# Fitting a nanobody to the helices and strand edge of YgiN

A binder at this site on YgiN, a quinol monooxygenase from Nocardiopsis, has to satisfy two kinds of chemistry. Helices present aromatic and aliphatic side chains mixed with charged ones, while a neighboring β-strand offers backbone groups that need precisely placed hydrogen-bond partners. Here a nanobody (VHH) is mutated against that surface, and each trial is compared with the parent sequence, the best design up to that point. Nothing is measured in a lab: the structures are predicted, and each outcome is a computed judgment of the interface.

The target sequence: MSSESASPYEVTARIRCTDPARATETRTALDVLVRKTRTEPGCLEFSAHEEAEAPGEFLLWEVFADEAAFREHFDHEHTRSYVARGLTEVVEHWVTRPVTATRPGQA

The starting nanobody: QVQLQESGGGLVQAGGSLRLSCAASGNISDIYLMGWYRQAPGKERELVASIIMDGFANYADSVKGRFTISRDNAKNTVYLQMNSLKPEDTAVYYCAARPRLDGHIKYSDEKAYDYWGQGTQVTVSS

Predicted starting complex, target first:
Amino acid sequence: MSSESASPYEVTARIRCTDPARATETRTALDVLVRKTRTEPGCLEFSAHEEAEAPGEFLLWEVFADEAAFREHFDHEHTRSYVARGLTEVVEHWVTRPVTATRPGQA
Amino acid sequence: QVQLQESGGGLVQAGGSLRLSCAASGNISDIYLMGWYRQAPGKERELVASIIMDGFANYADSVKGRFTISRDNAKNTVYLQMNSLKPEDTAVYYCAARPRLDGHIKYSDEKAYDYWGQGTQVTVSS
């Protein structure tokens, strides 16, 4: 397998519900966002997880074909609609890579 | 490199409004994260608001409901609309930017920002 210049762009995000009174609305909206984001041609993985002992705290696992696909994600109507509702705030992000994506002495 | 230029500061009476602008220039592509910090005399610099390229915004508790951050991606410009101003909002306001999402970003941490403006004074009189 040859080395490619393009590689998946992986992000883990921690987001937080802005108003606890809207937590159920937030979970429903996140479900819609996940489902619609998965239909984007550049989206390889997208899931949202609520922290089991911290209601209203969520972790998103995001994998896009490349950074350009990640940036285009924010141009989609489903993303803009979600952002406009103000249900969550972004606390932090990590850009990651798979542990198993090793090229041992290509040997 | 990115240069940031703030404008819109000045003197205003309590209860008034100001709109700050920060234009990014230089070797530019779409900037991922932009934000506003402020530093009052004798105090540490603190986050006021931040916004990523598509509109997700964070606010300090002290300004929620009174301040609104927005951006115009075509102009690489971020705005801070400051309403219902109070004397405690008096500070030098700094624009900050991070062009790329890479590594680890805590949006409340000023180390998340790579570039900083020189600041614009906002003074709110009673």
């Amino acid at each position: 397998m040859s080395s490619e210049s393009a590689s998946p762009y992986e992000v883990t995000a921690r987001i937080r519900c802005t108003d606890p009174a809207r937590a159920t609305e937030t979970r429903t909206a996140l479900d819609v966002l996940v489902r619609k984001t998965r239909t984007e041609p550049g989206c390889l993985e997208f899931s949202a997880h609520e922290e089991a002992e911290a209601p209203g705290e969520f972790l998103l696992w995001e994998v896009f074909a490349d950074e350009a696909a990640f940036r285009e994600h924010f141009d989609h109507e489903h993303t803009r609609s979600y952002v406009a509702r103000g249900l969550t705030e972004v606390v932090e992000h990590w850009v990651t890579r798979p542990v198993t994506a090793t090229r041992p002495g290509q040997a | 490199q990115v240069q940031l230029q703030e404008s819109g500061g000045g003197l205003v009476q309590a209860g008034g409004s100001l709109r700050l602008s920060c234009a990014a220039s230089g070797n530019i592509s779409d900037i991922y994260l932009m934000g506003w910090y402020r530093q009052a005399p004798g105090k540490e610099r603190e986050l006021v608001a931040s916004i990523i390229m598509d509109g997700f915004a964070n606010y300090a508790d002290s300004v929620k409901g009174r301040f609104t951050i927005s951006r115009d991606n075509a102009k690489n410009t971020v705005y801070l609309q400051m309403n219902s101003l109070k004397p405690e909002d008096t500070a030098v306001y700094y624009c900050a930017a991070r062009p790329r999402l890479d590594g680890h970003i805590k949006y409340s941490d000023e180390k998340a920002y790579d570039y900083w403006g020189q600041g614009t004074q906002v003074t709110v009189s009673s």

Residues are numbered sequentially along each chain, without an antibody numbering scheme. In the starting model, the nanobody's CDR1 and CDR2 loops lie mainly against the target's helices, around Phe70, Arg71 and Phe74. CDR3 runs along the target strand from Val90 to Val95.

## Along the strand

The first trial puts leucine in place of the nanobody's Asn58, in CDR2, and performs about as well as the parent sequence in silico. Asparagine hydrogen-bonds to the backbone of the target's Val90, whereas leucine rests against the target's Glu89. Either that bond is worth little or the new packing makes up for it. Asn58 stays.

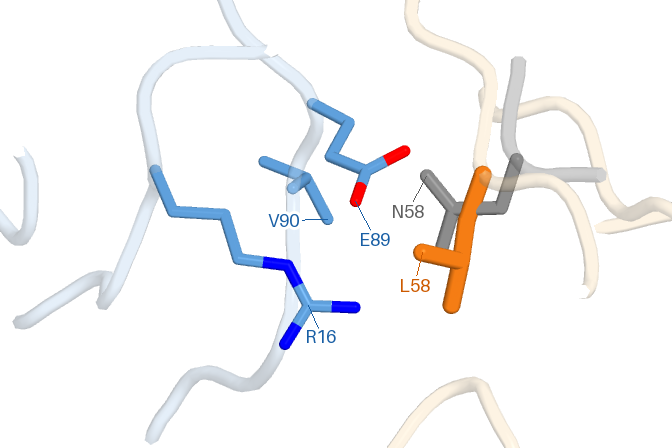
Leucine in place of Asn58 near the target's Arg16, Glu89 and Val90, with the old side chain gray, the new one orange and target residues blue. Each close-up shows one of several predicted models, with close polar atoms joined by dashes; a bond that most other predictions lack is treated as absent in the text.

Leucine in place of Gly103, in the nanobody's CDR3, underperforms by a wide margin. The glycine forms a backbone-to-backbone hydrogen bond with the target's Val95, but the mutant has no reliably predicted pose. Glycine fits tight spaces and adopts backbone angles that other residues find costly, and either property could matter here.

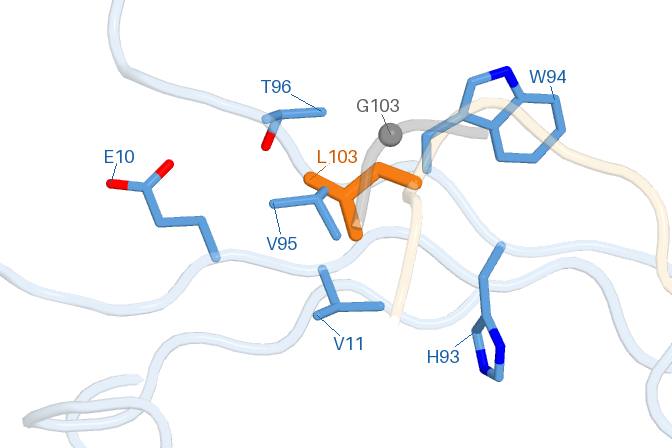
Leucine in place of Gly103, laid onto the parent's pose, with the target's Glu10, Val11 and His93 through Thr96.

Tryptophan in place of the nanobody's Leu101 also falls far below the parent sequence. This CDR3 leucine sits where helix meets strand, touching the target's Phe70, His93 and Val95 while its backbone hydrogen-bonds to the target's Tyr9. With tryptophan, the modelled binding position becomes uncertain. The large, rigid indole may simply not fit the junction.

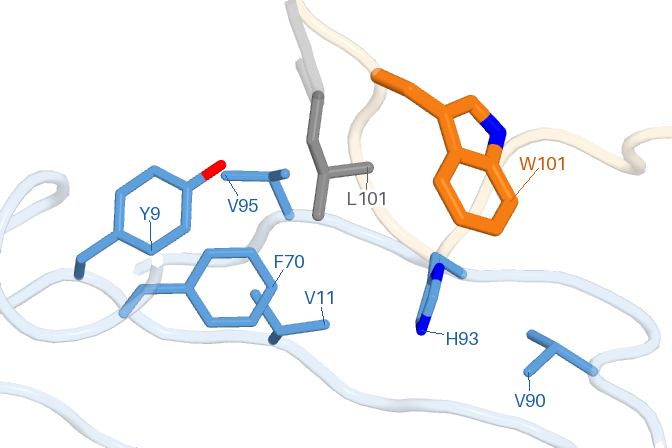
Tryptophan in place of Leu101, overlaid on the parent's pose, among the target's Tyr9, Val11, Phe70, Val90, His93 and Val95.

## The helical face and the CDR3 backbone

Isoleucine in place of Phe56, in CDR2, makes no appreciable difference in silico. Phenylalanine fills a hydrophobic patch formed by the target's Phe74, Tyr82, Val83 and Val90. Isoleucine keeps all but Tyr82, and the nanobody's Ile52 slips away from Phe74. A smaller nonpolar residue seems adequate, but the mutation is not kept.

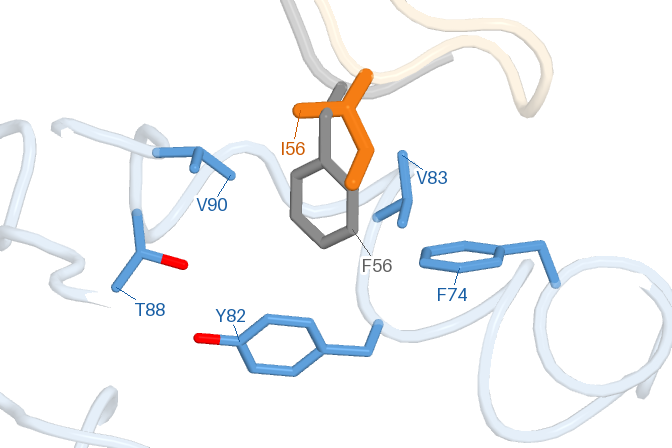
Isoleucine in place of Phe56, with the target's Phe74, Tyr82, Val83, Thr88 and Val90.

Alanine in place of the nanobody's Gly103 underperforms heavily. Where glycine pairs with the backbone of the target's Val95, alanine leaves the complex without a dependable pose. Since it adds only a methyl group, the likely problem is having any side chain here at all.

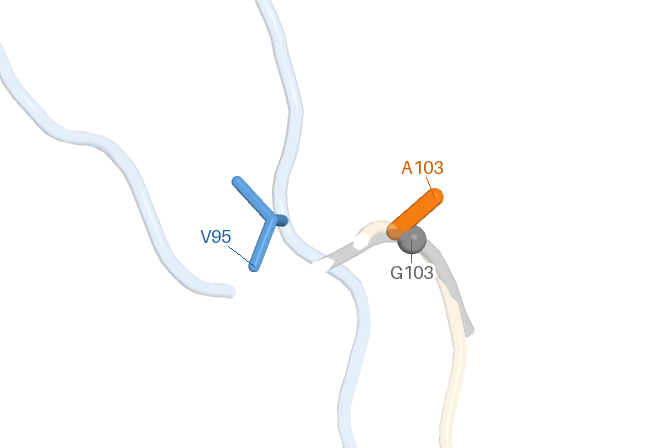
Alanine in place of Gly103, beside the target's Val95.

With leucine in place of Tyr32, in CDR1, the design comes out level with the parent sequence. Tyrosine leans on the target's Phe70, while leucine leans on Arg71. Elsewhere, the nanobody's Met53 and Asn58 pick up packing against the target's Phe74 and Val90, respectively, and its Leu101 and Tyr107 give up some along the strand. These shifts may cancel, and tyrosine remains.

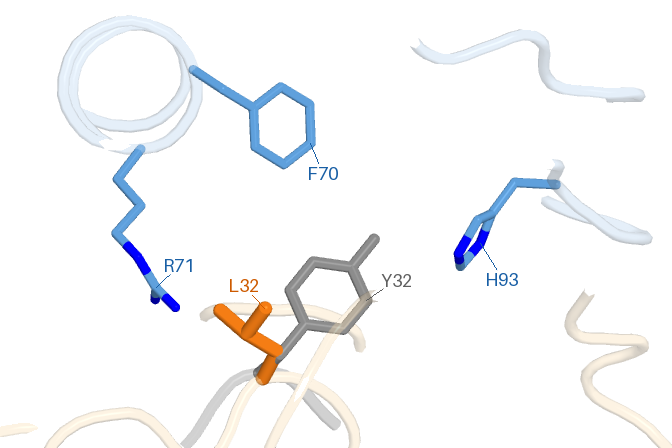
Leucine in place of Tyr32, near the target's Phe70, Arg71 and His93.

A trial of tryptophan in place of the nanobody's Gly103 ends far behind the parent sequence. Once more, a loop that was bonded to the target's Val95 can no longer be placed with confidence. Small, medium and large side chains all fare alike, which suggests a need for glycine's backbone freedom or its minimal size.

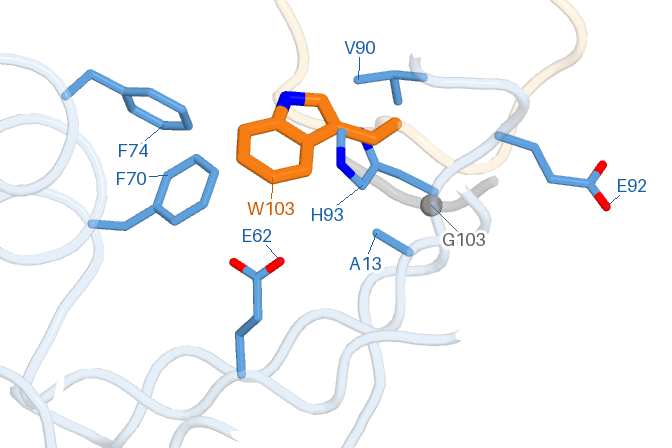
Tryptophan in place of Gly103, set onto the parent's pose, with the target's Ala13, Glu62, Phe70, Phe74, Val90, Glu92 and His93.

## CDR1 and CDR2 against the helices

Asparagine in place of the nanobody's Asp30 leaves the computed result essentially unchanged. Both versions of this CDR1 residue hydrogen-bond to the target's Arg71 through their own backbone. That probably explains why removing a negative charge next to an arginine costs so little. The parent sequence keeps Asp30.

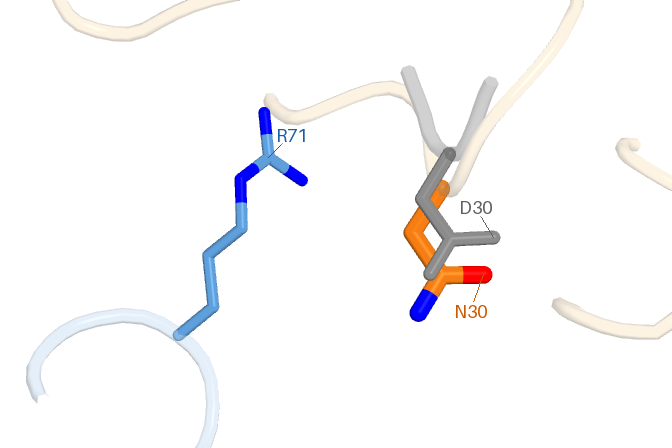
Asparagine in place of Asp30, next to the target's Arg71.

Proline in place of Ile52, in CDR2, underperforms. Isoleucine lies against the ring of the target's Phe74, but proline makes no consistent contact with the target. The isoleucine trial at position 56 lost this same contact without harm, so proline may also be distorting the backbone that supports CDR2.

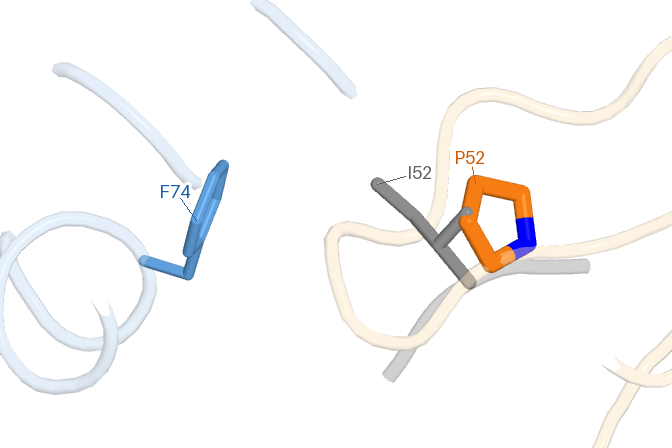
Proline in place of Ile52, with the target's Phe74.

Tryptophan in place of the nanobody's Phe56 outperforms the parent sequence in silico and is carried forward. It retains the target's Tyr82, Val83 and Val90, extends to Ile15 and Thr88, and hydrogen-bonds to the Thr88 backbone. It leaves the target's Phe74, which the nanobody's Met53 now covers. Indole offers both a broader nonpolar face and an NH donor, a plausible match for a greasy patch bordered by a backbone carbonyl. This trial cannot separate the two contributions.

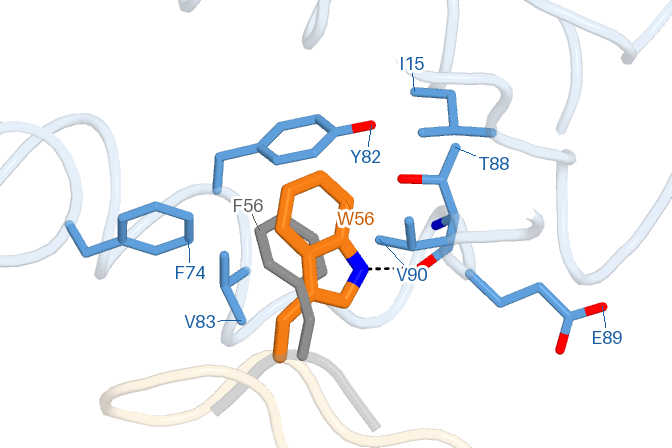
Tryptophan in place of Phe56, among the target's Ile15, Phe74, Tyr82, Val83, Thr88, Glu89 and Val90.

## Around the target's His93 and Arg71

Valine in place of Ile105, in CDR3, ties with the new parent sequence. The backbone hydrogen bond to the target's His93 survives, and valine also packs against that residue. The nanobody's Tyr32 gains contact with His93, and its Leu101 with the target's Tyr9, to no net benefit. Both side chains are β-branched and suit an extended strand, which may make them interchangeable. Isoleucine is retained.

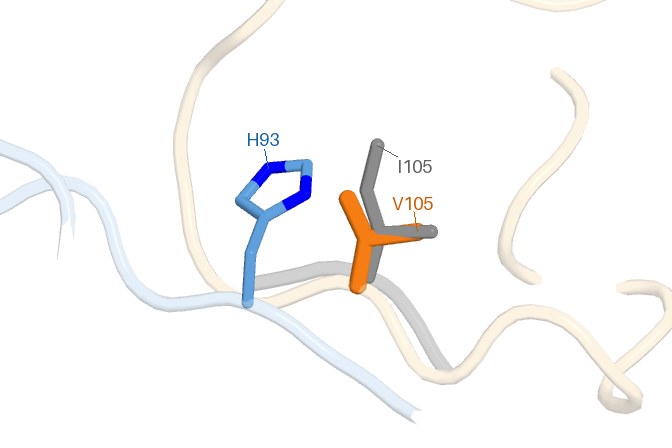
Valine in place of Ile105, beside the target's His93.

Proline in place of the same Ile105 underperforms severely. Isoleucine pairs with the main chain of the target's His93, whereas the proline mutant yields no trustworthy pose. Proline has no amide hydrogen and bends poorly into a regular strand. Together with the valine result, this points to the backbone as the essential part of position 105.

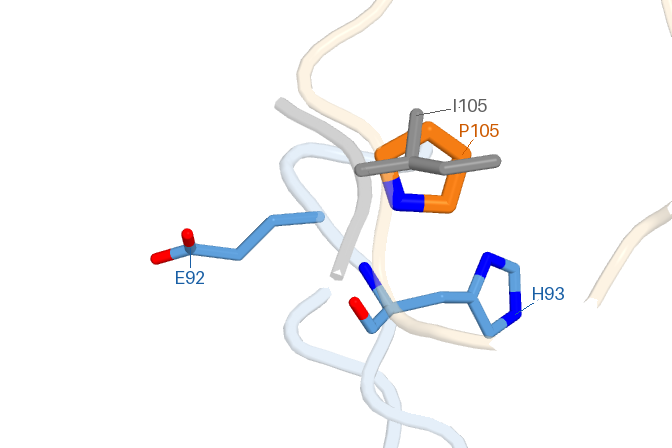
Proline in place of Ile105, superimposed on the parent's pose, with the target's Glu92 and His93.

Serine in place of the nanobody's Tyr32 neither helps nor hurts noticeably. In the current parent, tyrosine touches the target's Phe70 and hydrogen-bonds to His93, while serine bonds to Arg71 instead. The nanobody's Leu101 and Ile105 make new contacts with His93. Meanwhile its Ile52, Pro99 and Leu101 let go of the target's Phe74, Arg71 and Val11, respectively. Aromatic, aliphatic and small polar residues all appear acceptable at position 32, and tyrosine stays.

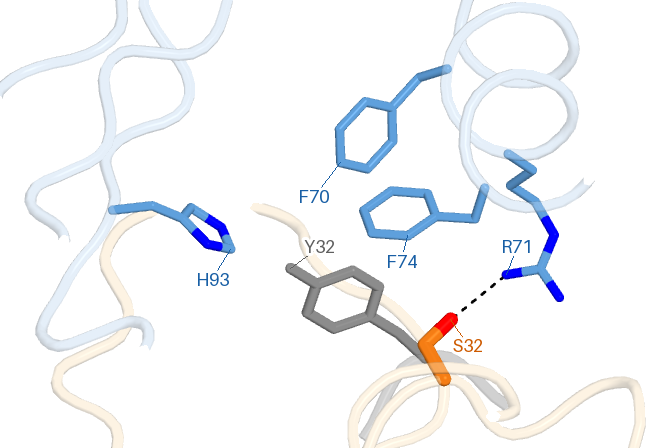
Serine in place of Tyr32, with the target's Phe70, Arg71, Phe74 and His93.

Glutamate in place of the nanobody's Asp30 is another draw in silico. Aspartate only grazes the target's Arg71 in this parent, and the longer acid does no more. The position seems too peripheral for extra reach to matter, so it is left as it was.

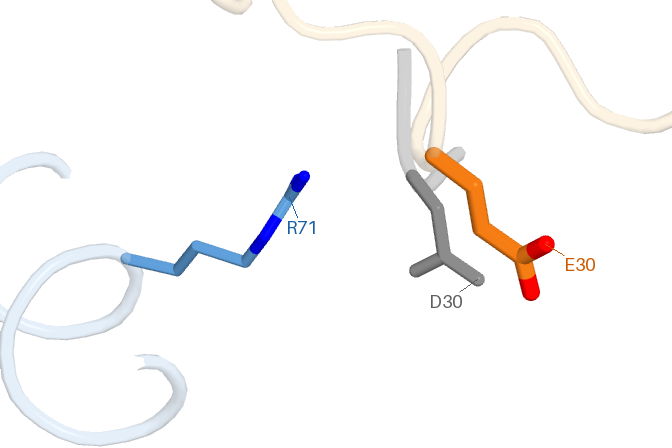
Glutamate in place of Asp30, near the target's Arg71.

## The helix–strand junction and the CDR2 turn

With proline in place of Leu101, in CDR3, the design outperforms the parent sequence and replaces it. Leucine touches the target's Val11, Phe70, His93 and Val95, with a backbone hydrogen bond to Tyr9. Proline packs against Tyr9, Glu67 and Phe70, and its backbone bonds to His93 instead. The nanobody's Tyr32 also settles onto the target's Phe74 and His93, and its Trp56 reaches Phe74. A compact ring may fit the junction that tryptophan apparently overfills, while holding the loop in a useful shape. Unlike residue 105, this position is not paired backbone to backbone with the target.

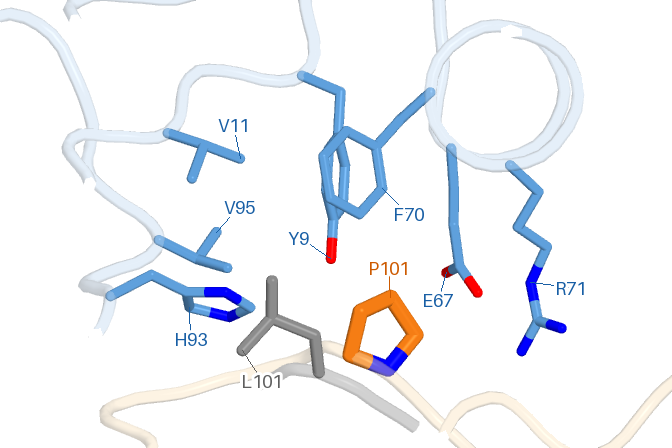
Proline in place of Leu101, with the target's Tyr9, Val11, Glu67, Phe70, Arg71, His93 and Val95.

Isoleucine in place of Gly55, in CDR2, outperforms the parent sequence too, and is kept. Glycine hardly reaches the target's Val83, while isoleucine nestles against Phe74, Arg80 and Val83. It probably fills vacant space on the helical face, where even arginine offers a nonpolar stretch of side chain. This glycine, in contrast to the nanobody's Gly103, has no backbone bond with the target to preserve.

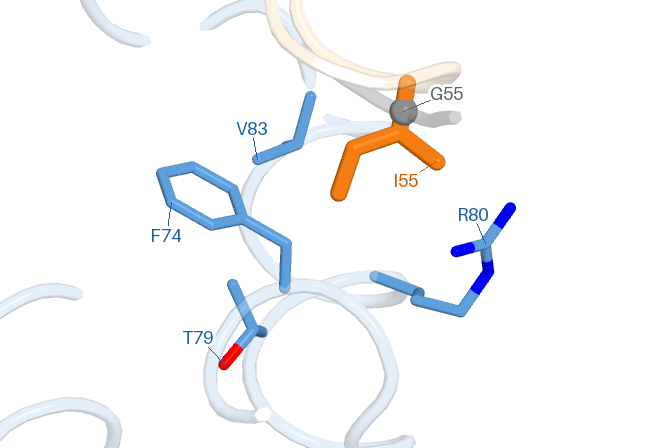
Isoleucine in place of Gly55, against the target's Phe74, Thr79, Arg80 and Val83.

## The assembled interface

The best design overall carries Ile55, Trp56 and Pro101. It far outperforms the starting nanobody in silico, and its interface is predicted with confidence.

Its sequence: QVQLQESGGGLVQAGGSLRLSCAASGNISDIYLMGWYRQAPGKERELVASIIMDIWANYADSVKGRFTISRDNAKNTVYLQMNSLKPEDTAVYYCAARPRPDGHIKYSDEKAYDYWGQGTQVTVSS

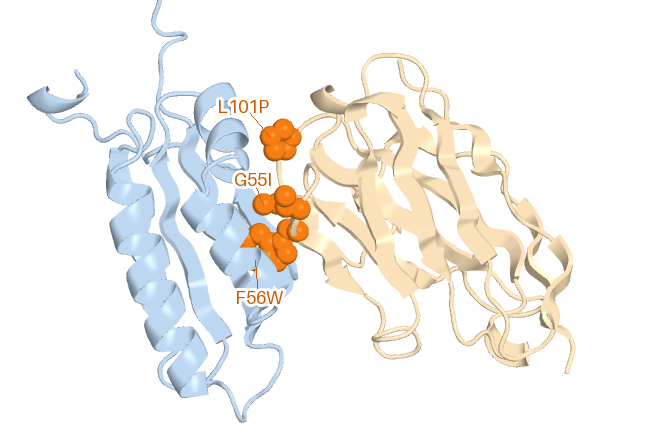
The whole final complex, with the target pale blue, the nanobody pale orange and the side chains that differ from the start as orange spheres.

## What this surface asks of a binder

Along the strand, the predictions favor an intact backbone pairing. The nanobody's Gly103, Ile105 and Tyr107 bond to the main chain of the target's Val95, His93 and Val91, respectively. Position 103 needs glycine, and 105 accepts isoleucine or valine. The nanobody's His104 and Tyr107 add aromatic packing and side-chain hydrogen bonds, although neither is tested by mutation.

On the helical face, the predictions favor generous nonpolar coverage of the target's Phe74, Tyr82 and Val83, extending to Val90. Ile52, Met53, Ile55 and Trp56 of the nanobody supply it, with tryptophan also bonding to the backbone of the target's Thr88. At the junction near the target's Tyr9 and Phe70, a compact proline at binder position 101 does best.

Binder positions 30, 32 and 58 tolerate the mutations tried without gaining from them. The modelled salt bridges, from the nanobody's Asp54 to the target's Arg80 and from its Arg100 to the target's Glu67, are untested, and each of these binder residues also sits near a like charge. What the predictions argue against is adding a side chain at 103, placing a bulky aromatic at 101, or introducing proline at 52 or 105.